# Side-chain requirements of a nanobody against a Ferrovum transcriptional regulator

The target is a transcriptional regulator from Ferrovum.

Target sequence: MKPILLAYLRTLSVSQKDELAHACNTSIGYIRKACSKGQLLSPERCVLIEQISQGVVTRKDLRPDDWHLIWPEKKQDWSMPLTQGSTN

Starting nanobody, numbered sequentially rather than by an antibody scheme: QVQLVESGGGLVQPGGSLRLSCAASGFSISNYLMNWYRQVPGQGLEWVTSIDDRGDTFYADSVKGRFTVSRDNPKSTVSLQMNSLKPEDTGVYYCMALPKNTFGKYHWGQGTQVTVSS

In silico complex, binder last:
């Protein structure tokens, strides 16, 4: 899924966008193009984006049709909404 | 103290409507991406919709055309109008505020229950 990833990227500064893309071994332009063309990001990149965004964008968002085949252990994962220690 | 409080959830029949509200306190939502997520029984957390600081809206395919998100920055509130509700929309709906220029430092609400059942 592309909308939440695009919305999330718009919250990042230019340097943060570059940081995210670099961590995923790609460019921000490639990520945006993949979203607009409906191309899937690799499973590795999906995991990295989920980790970097701390769950704002999940593997399920990025691969809605096959995430359960790639990561079957996540089918039972009922996580609390992402919250960090400084939310208080 | 930063806080988000959701309200407006309840029991509704299929085809019905609900309007959720998210009230922020302790901060201004003006420079935030405001988001709705839902915890669906048996499926975990699912993104539903977002509205950014410019007012641009984003929707999951499952709710597009049925849900409308809006924000009122002076009142520090975000609203979610849910029409044509289906049993699969049942879940706990959470508001989330994401500030610009940060990697995932969020504020989450406590959630409000929406149940769609005949």
């Amino acid at each position: 899924m592309k909308p939440i990833l695009l919305a999330y990227l718009r919250t990042l500064s230019v340097s943060q966008k570059d940081e995210l893309a670099h961590a995923c071994n790609t460019s921000i332009g490639y990520i945006r193009k993949a979203c607009s063309k409906g191309q899937l990001l690799s499973p590795e990149r999906c995991v990295l984006i989920e980790q970097i965004s701390q769950g704002v964008v999940t593997r399920k968002d990025l691969r809605p049709d096959d995430w359960h085949l790639i990561w079957p252990e996540k089918k039972q994962d009922w996580s609390m909404p992402l919250t960090q220690g400084s939310t208080n | 103290q930063v806080q988000l409080v959701e309200s407006g959830g309840g029991l509704v029949q299929p085809g019905g409507s609900l309007r959720l509200s998210c009230a922020a306190s302790g901060f201004s939502i003006s420079n935030y991406l405001m988001n709705w997520y839902r915890q669906v029984p048996g499926q975990g957390l699912e993104w539903v919709t977002s509205i950014d600081d410019r007012g641009d809206t984003f929707y999951a395919d499952s709710v597009k055309g049925r849900f409308t998100v809006s924000r009122d920055n002076p009142k520090s509130t975000v609203s979610l109008q849910m029409n044509s509700l289906k049993p699969e929309d049942t879940g706990v709906y959470y508001c989330m505020a994401l500030p610009k220029n940060t990697f995932g430092k969020y504020h989450w609400g406590q959630g409000t229950q929406v149940t769609v059942s005949s």

Every structure and binding effect described here is predicted by computation, not measured.

## The CDR3 flank and the CDR1 contact

The first variant puts isoleucine in place of the binder's Lys100, which grazes target Arg10 and Thr11, and arginine in place of Tyr106, which lies against target Gln54 and Val56. It is expected to bind on par with the start, which remains the working design. Arg106 keeps tyrosine's hydrogen bond to the Gln54 backbone and Ile100 rests on Thr11, but losses elsewhere may offset any gain.

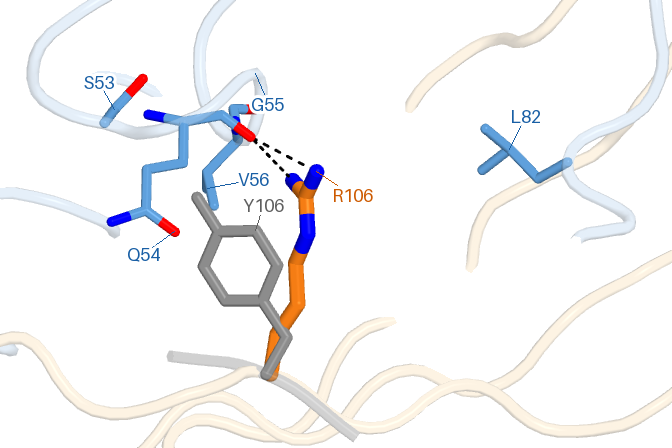
Arginine in place of Tyr106 near target Gln54 and Val56, with the old side chain gray, the new one orange and target residues blue. The close-ups each come from a single predicted structure, whose polar contacts are dashed; the discussion ignores those that don't recur across predictions.

Next comes isoleucine in place of Leu33, a CDR1 residue seated on Ala7 and Thr11 of a target helix. According to the model, this likely diminishes binding greatly. No reliable pose emerges; since the two side chains are isomers, shape appears to matter here.

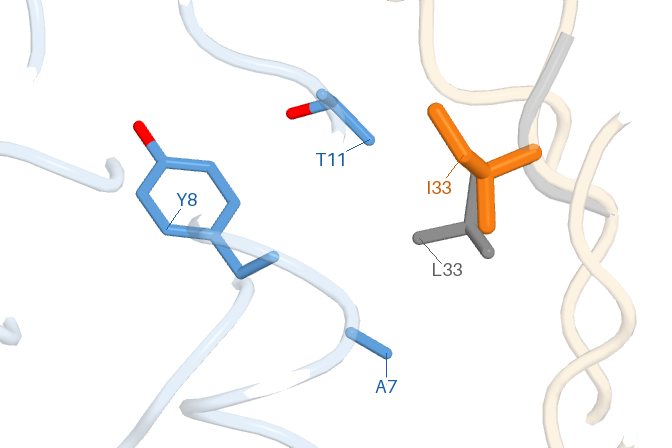
Isoleucine in place of Leu33, overlaid on the earlier pose beside target Ala7 and Thr11.

Valine in place of Leu33 is paired with leucine in place of Tyr106, altering the contacts with that helix and with target Gln54 and Val56. Modelling suggests that the binder loses affinity. Its placement is uncertain, and neither substitution can be blamed alone.

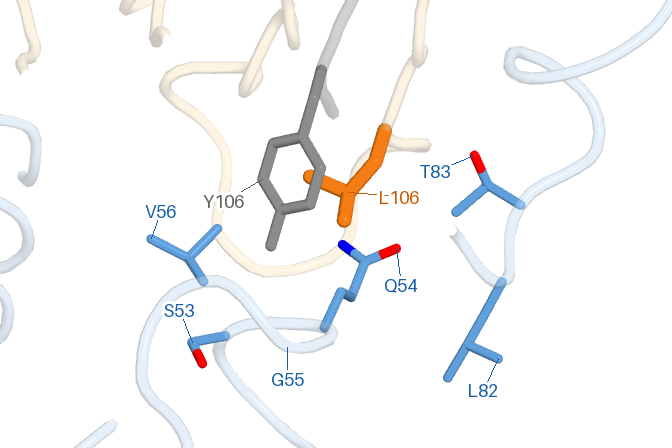
Leucine in place of Tyr106 near target Gln54 and Val56.

Tyrosine in place of Leu33 offers target Ala7 and Thr11 an aromatic ring. With it, the modelled binder plausibly binds far worse. The complex cannot be placed reliably, perhaps because the ring is too bulky for the helix face.

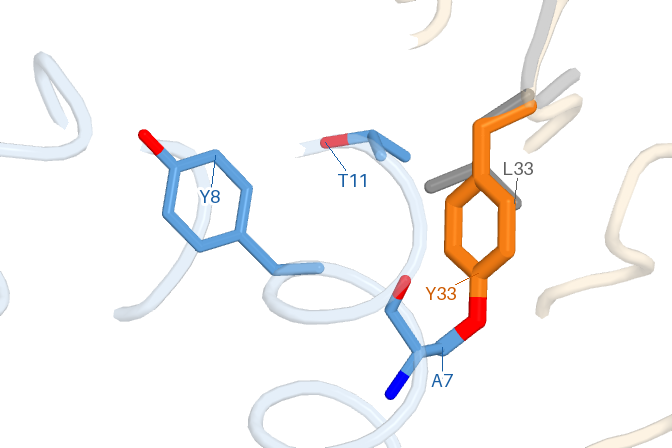
Tyrosine in place of Leu33 near target Ala7, Tyr8 and Thr11.

Another variant has leucine in place of Phe58, histidine in place of Phe103 and arginine in place of Gly104. Phe58 covers target Pro3, Ala7 and Arg10, Phe103 nestles among target Leu12, Gln16, Glu19 and Ile52, and Gly104 brushes target Gln54. The combination seems, in prediction, to strongly disfavor complex formation. No dependable pose results; losing two hydrophobic rings is a possible cause, as is the added arginine.

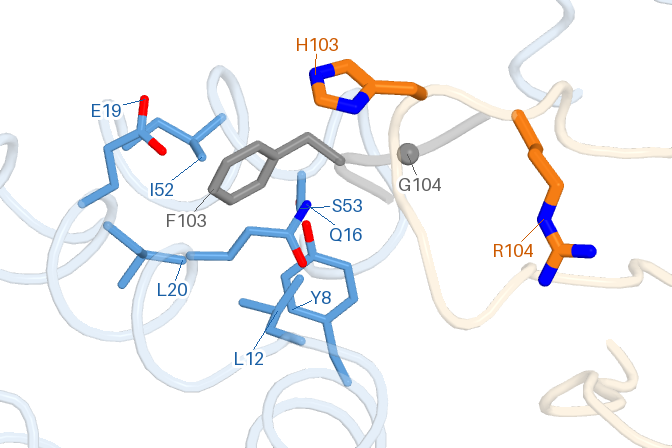
Histidine in place of Phe103 and arginine in place of Gly104, overlaid on the earlier pose near target Leu12, Gln16 and Ile52.

Phenylalanine in place of Leu33 presents target Ala7 and Thr11 with a ring lacking a hydroxyl. This variant is predicted to bind far more weakly than the working design. The pose is again unresolved, suggesting that tyrosine's difficulty lies in the ring itself.

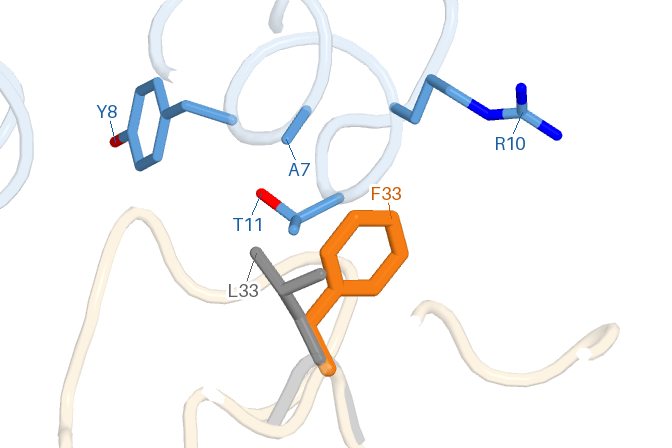
Phenylalanine in place of Leu33 near target Ala7, Arg10 and Thr11.

## The base and tip of CDR3

Leucine in place of Met96 changes a side chain that touches target Val56. By the model's account it likely enhances binding greatly, and it enters the working design. Leu96 makes no lasting target contact, while the backbone hydrogen bond of Phe103 moves from target Gln54 to Tyr8. The benefit may be indirect, through the seating of CDR3.

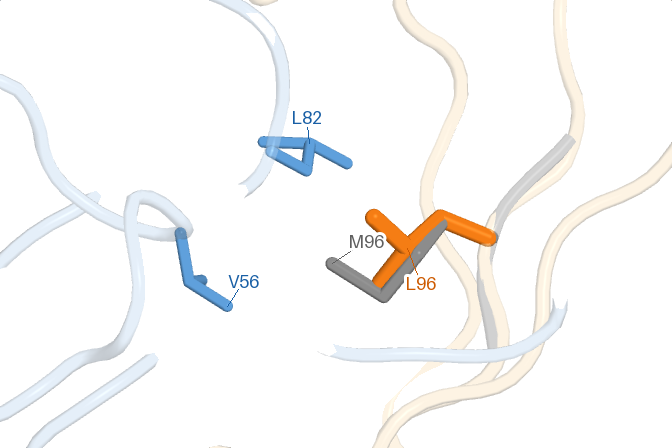
Leucine in place of Met96 near target Val56 and Leu82.

Methionine in place of Phe103, which occupies the target's Leu12 and Ile52 patch, comes with leucine in place of Gly104, which skims target Tyr8, Ser53 and Gln54. Modelling indicates a loss of affinity. Met103 stays in the patch but gives up target Glu19 and the bond to Tyr8, bonding to Gln54 instead, and Leu104 adds little. A flexible chain may fill this site less well than a ring.

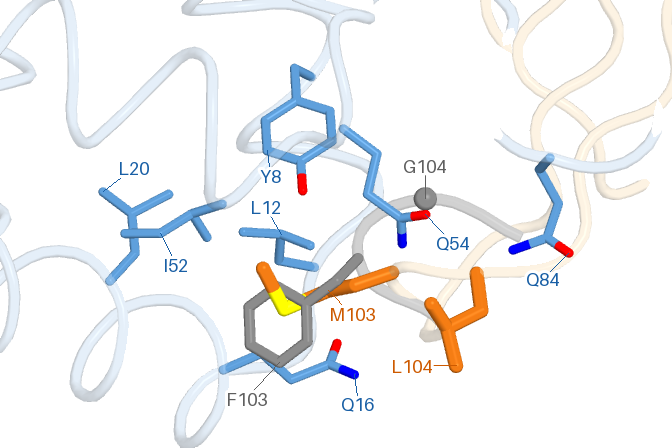
Methionine in place of Phe103 and leucine in place of Gly104 near target Leu12, Ile52 and Gln54.

Arginine in place of Tyr106 now appears alone, where the ring contacts target Gln54, Val56 and Gln84. With it, the computed binder plausibly binds worse. Arg106 bonds to the backbone of target Ser53 and Gln54 but leaves Val56 and Gln84, so lost packing may outweigh the extra bond in this setting.

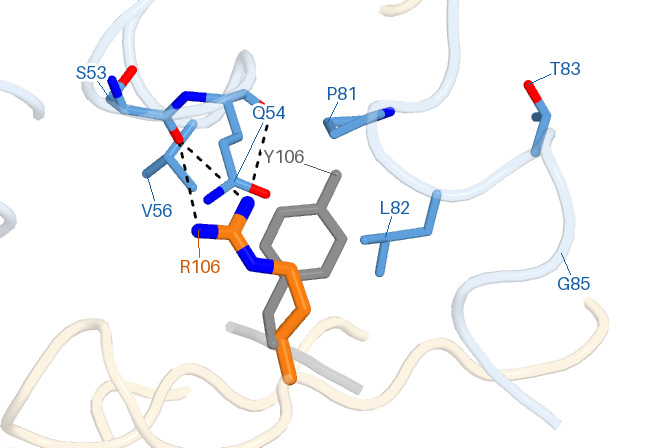
Arginine in place of Tyr106 near target Ser53, Gln54 and Val56.

Glutamate in place of the binder's Arg54, which sits near the like charge of target Arg10, accompanies tryptophan in place of Tyr106, a donor to the target's Gln54 backbone. Relative to the working design, the pair is predicted to strongly disfavor association. Glu54 finds no stable partner, Trp106 packs without the hydrogen bond, and Phe103 loses its bond to target Tyr8. These missing bonds may explain the decline.

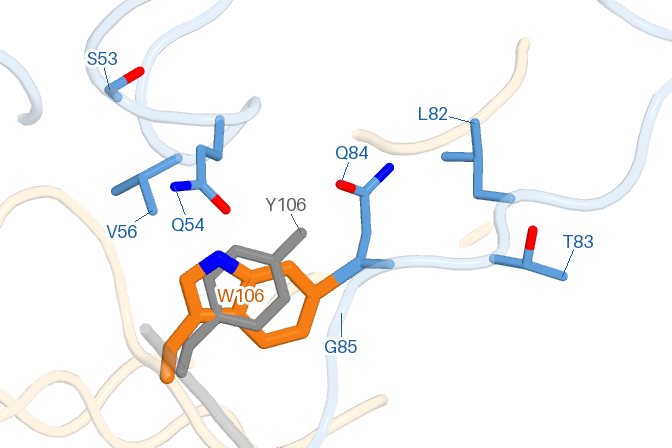
Tryptophan in place of Tyr106 near target Gln54, Val56 and Gln84.

Valine in place of Leu96, which has no persistent contact, joins leucine in place of Lys100, at the fringe of target Arg10 and Thr11, and glutamine in place of Asn101, which bonds to target Thr11, Ser13 and Gln16. Much weaker binding is expected. Leu100 reaches Thr11, but the bonds to Ser13 and from Phe103 to target Tyr8 disappear, possibly because the loop sits differently.

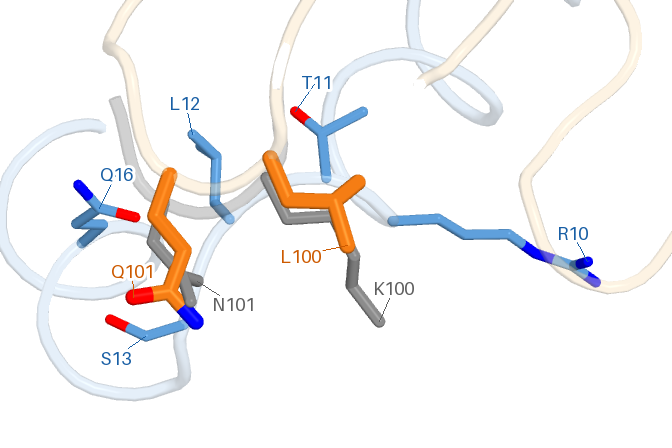
Glutamine in place of Asn101 and leucine in place of Lys100 near target Thr11, Ser13 and Gln16.

Methionine in place of Leu96 and lysine in place of Pro99 alter two residues that do not consistently meet the target. The model says the pair likely enhances binding, and both are carried forward. Met96 regains target Val56, and binder Tyr94 and Tyr106 pick up target Met80 and Thr83, while Lys99 has no regular partner. Because methionine merely undoes an earlier favorable substitution, the gain probably involves position 99, where removing proline may relax the backbone.

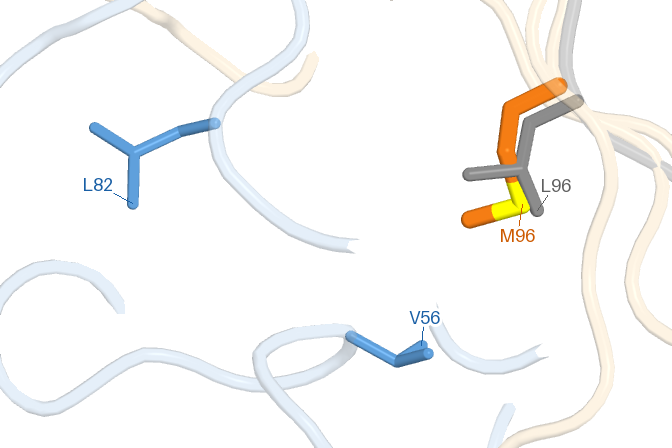
Methionine in place of Leu96 near target Val56 and Leu82.

Alanine in place of Leu98 trims a contact with target Tyr8 and Val56. With it come methionine in place of Thr102, which grazes target Gln16, and leucine in place of Tyr106, which bonds to target Gln54 and Gly85. Modelling suggests a large loss of affinity. The binder shifts, and although Met102 packs into the target's Leu12 and Ile52 patch, Ala98 scarcely reaches Val56 and Asn101 loses its backbone bonds to target Thr11 and Gln16. The new packing apparently cannot replace the old anchors.

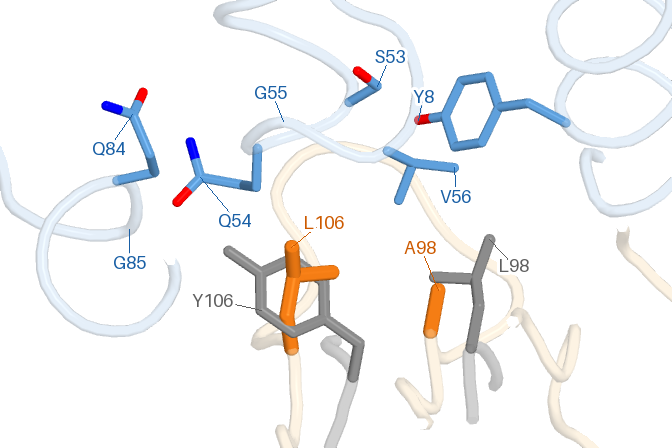
Leucine in place of Tyr106 and alanine in place of Leu98 near target Tyr8, Gln54 and Val56.

## CDR3 and its neighboring loops

Glycine in place of Asn101 removes the side chain that bonds to target Ser13, and arginine in place of Tyr106 replaces the ring against target Gln54, Val56, Thr83 and Gly85. With both, the modelled binder plausibly binds about the same, and neither is retained. Gly101 preserves the backbone bonds to target Thr11 and Gln16, suggesting that the main chain does most of the work there.

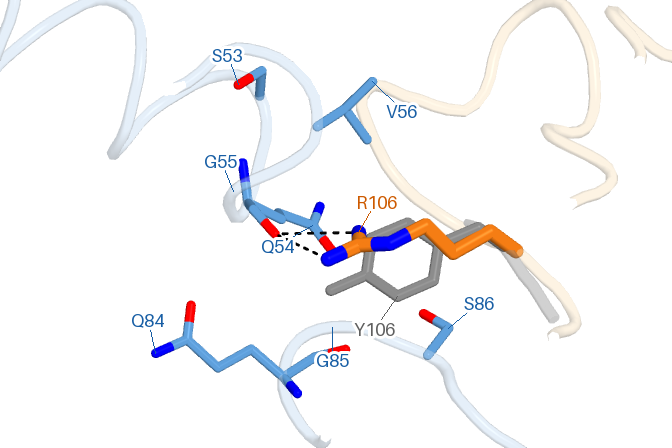
Arginine in place of Tyr106 near target Gln54, Val56 and Gln84.

Aspartate in place of Arg54, near target Arg10, is combined with glutamate in place of the unengaged Lys99 and asparagine in place of Tyr106, on target Gln54 and Val56. In the prediction, these seem to disfavor complex formation. Neither acid finds a lasting partner, and Asn106 appears too short to reach the Gln54 backbone.

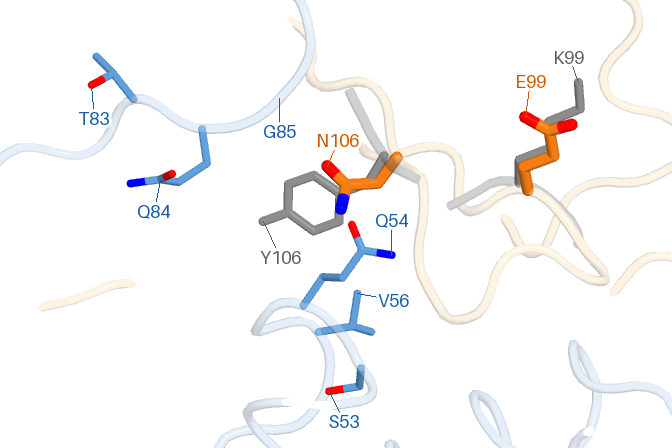
Asparagine in place of Tyr106 and glutamate in place of Lys99, with target Gln54, Val56 and Gly85.

Valine in place of Leu33, on target Ala7 and Thr11, returns alongside alanine in place of Gly104, which only skirts target Gln54 and nearby residues. Predicted binding is on par with the working design, which stands. Val33 contacts target Arg10 and Thr11, and Ala104 meets Gln54, whose bond to Tyr106 is lost. A smaller residue at 33 thus appears tolerable in this context.

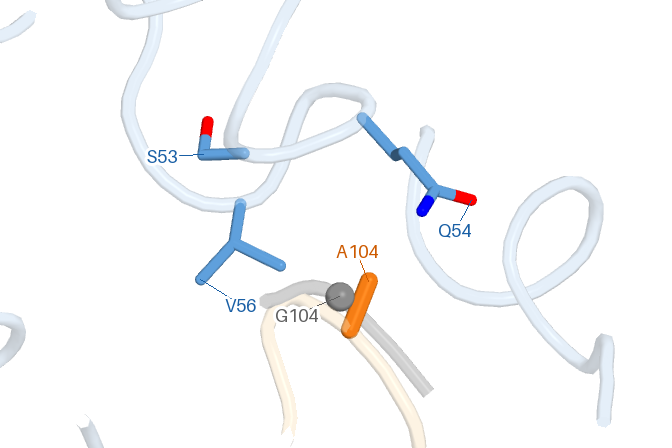
Alanine in place of Gly104 near target Ser53, Gln54 and Val56.

Tyrosine in place of Leu98, against target Tyr8 and Val56, comes with threonine in place of Gly104 and arginine in place of Tyr106, both beside target Gln54. From the model, the set likely diminishes binding severely. No trustworthy pose is found. Since Arg106 is accommodated in other variants, crowding at 98 or 104 is the likelier cause.

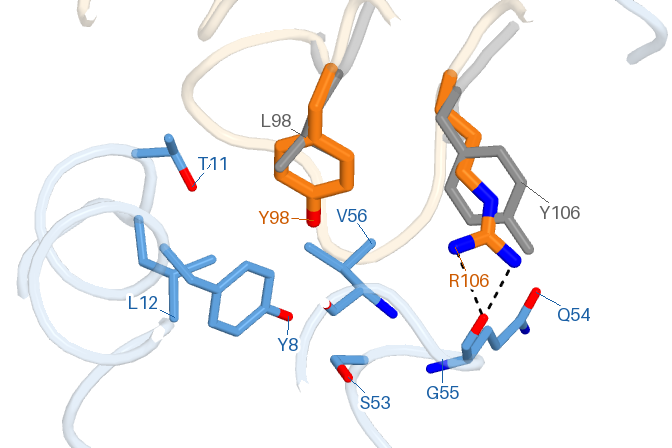
Arginine in place of Tyr106 and tyrosine in place of Leu98 near target Tyr8, Gln54 and Val56.

Leucine in place of the binder's Asp56, which forms a salt bridge with target Arg10, joins glycine in place of Asn101 and arginine in place of Tyr106, the partners of target Ser13 and Gln54. Modelling suggests that the binder gains affinity, and all three enter the working design. Leu56 lies along Arg10, Gly101 keeps its backbone bonds, and Arg106 bonds to target Gln54 and Asn88. The latter two substitutions are neutral as a pair, which points to Leu56. It may suit the aliphatic stem of Arg10 while binder Asp52 still pairs with the charge.

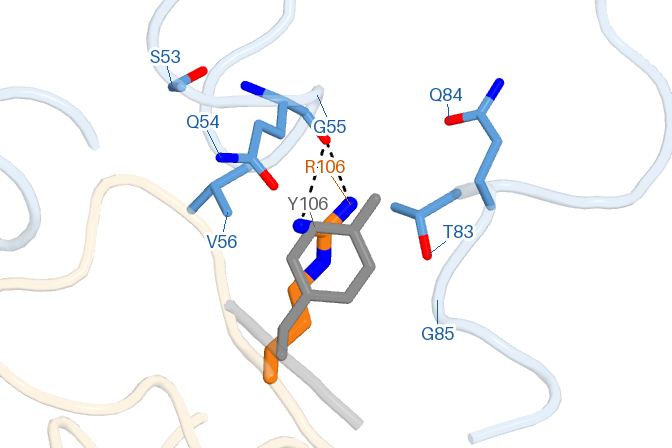
Arginine in place of Tyr106 near target Gln54, Gly55 and Val56.

Lysine in place of Arg106 keeps a positive charge at the contact with target Gln54, Val56 and Asn88. With it, the modelled binder plausibly binds about as well, and arginine stays. Lys106 loses Asn88 but holds the Gln54 bond and Val56 packing, which are probably the more important interactions.

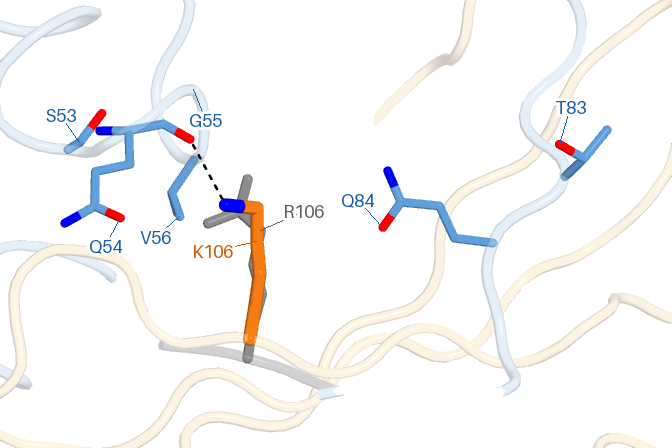
Lysine in place of Arg106 near target Gln54 and Val56.

## The interface as a whole

The best design carries leucine in place of Asp56, lysine in place of Pro99, glycine in place of Asn101 and arginine in place of Tyr106. It is predicted to bind far better than the start, through a confidently modelled interface.

Final sequence: QVQLVESGGGLVQPGGSLRLSCAASGFSISNYLMNWYRQVPGQGLEWVTSIDDRGLTFYADSVKGRFTVSRDNPKSTVSLQMNSLKPEDTGVYYCMALKKGTFGKRHWGQGTQVTVSS

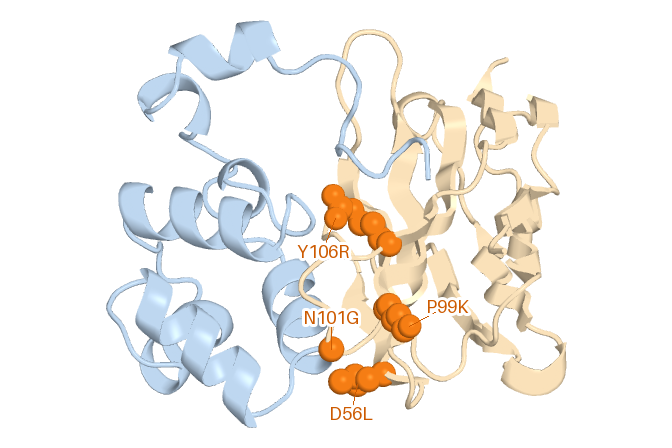
The final complex, with the target pale blue, the binder pale orange and side chains that differ from the start as orange spheres.

Along the target's helix from Pro3 to Thr11, the predictions favor a hydrophobic binder surface of Leu33, Trp47 and Phe58, with Asp52 and Leu56 sharing target Arg10. In CDR3 they favor Leu98 against target Tyr8 and Val56, Phe103 among target Leu12, Gln16 and Ile52, and a backbone at 101 that bonds to target Thr11 and Gln16. Position 106 does best with a long hydrogen-bond donor that reaches the target's Gln54 backbone: tyrosine or, depending on context, arginine or lysine. Positions 96 and 99 appear to act indirectly, with methionine and lysine the best pairing examined.

The predictions argue against isoleucine or an aromatic ring at 33. Less certainly, because the substitutions come in combinations, they also argue against replacing Phe103, markedly resizing Leu98, placing anything larger than alanine at 104, or using leucine, asparagine or tryptophan at 106.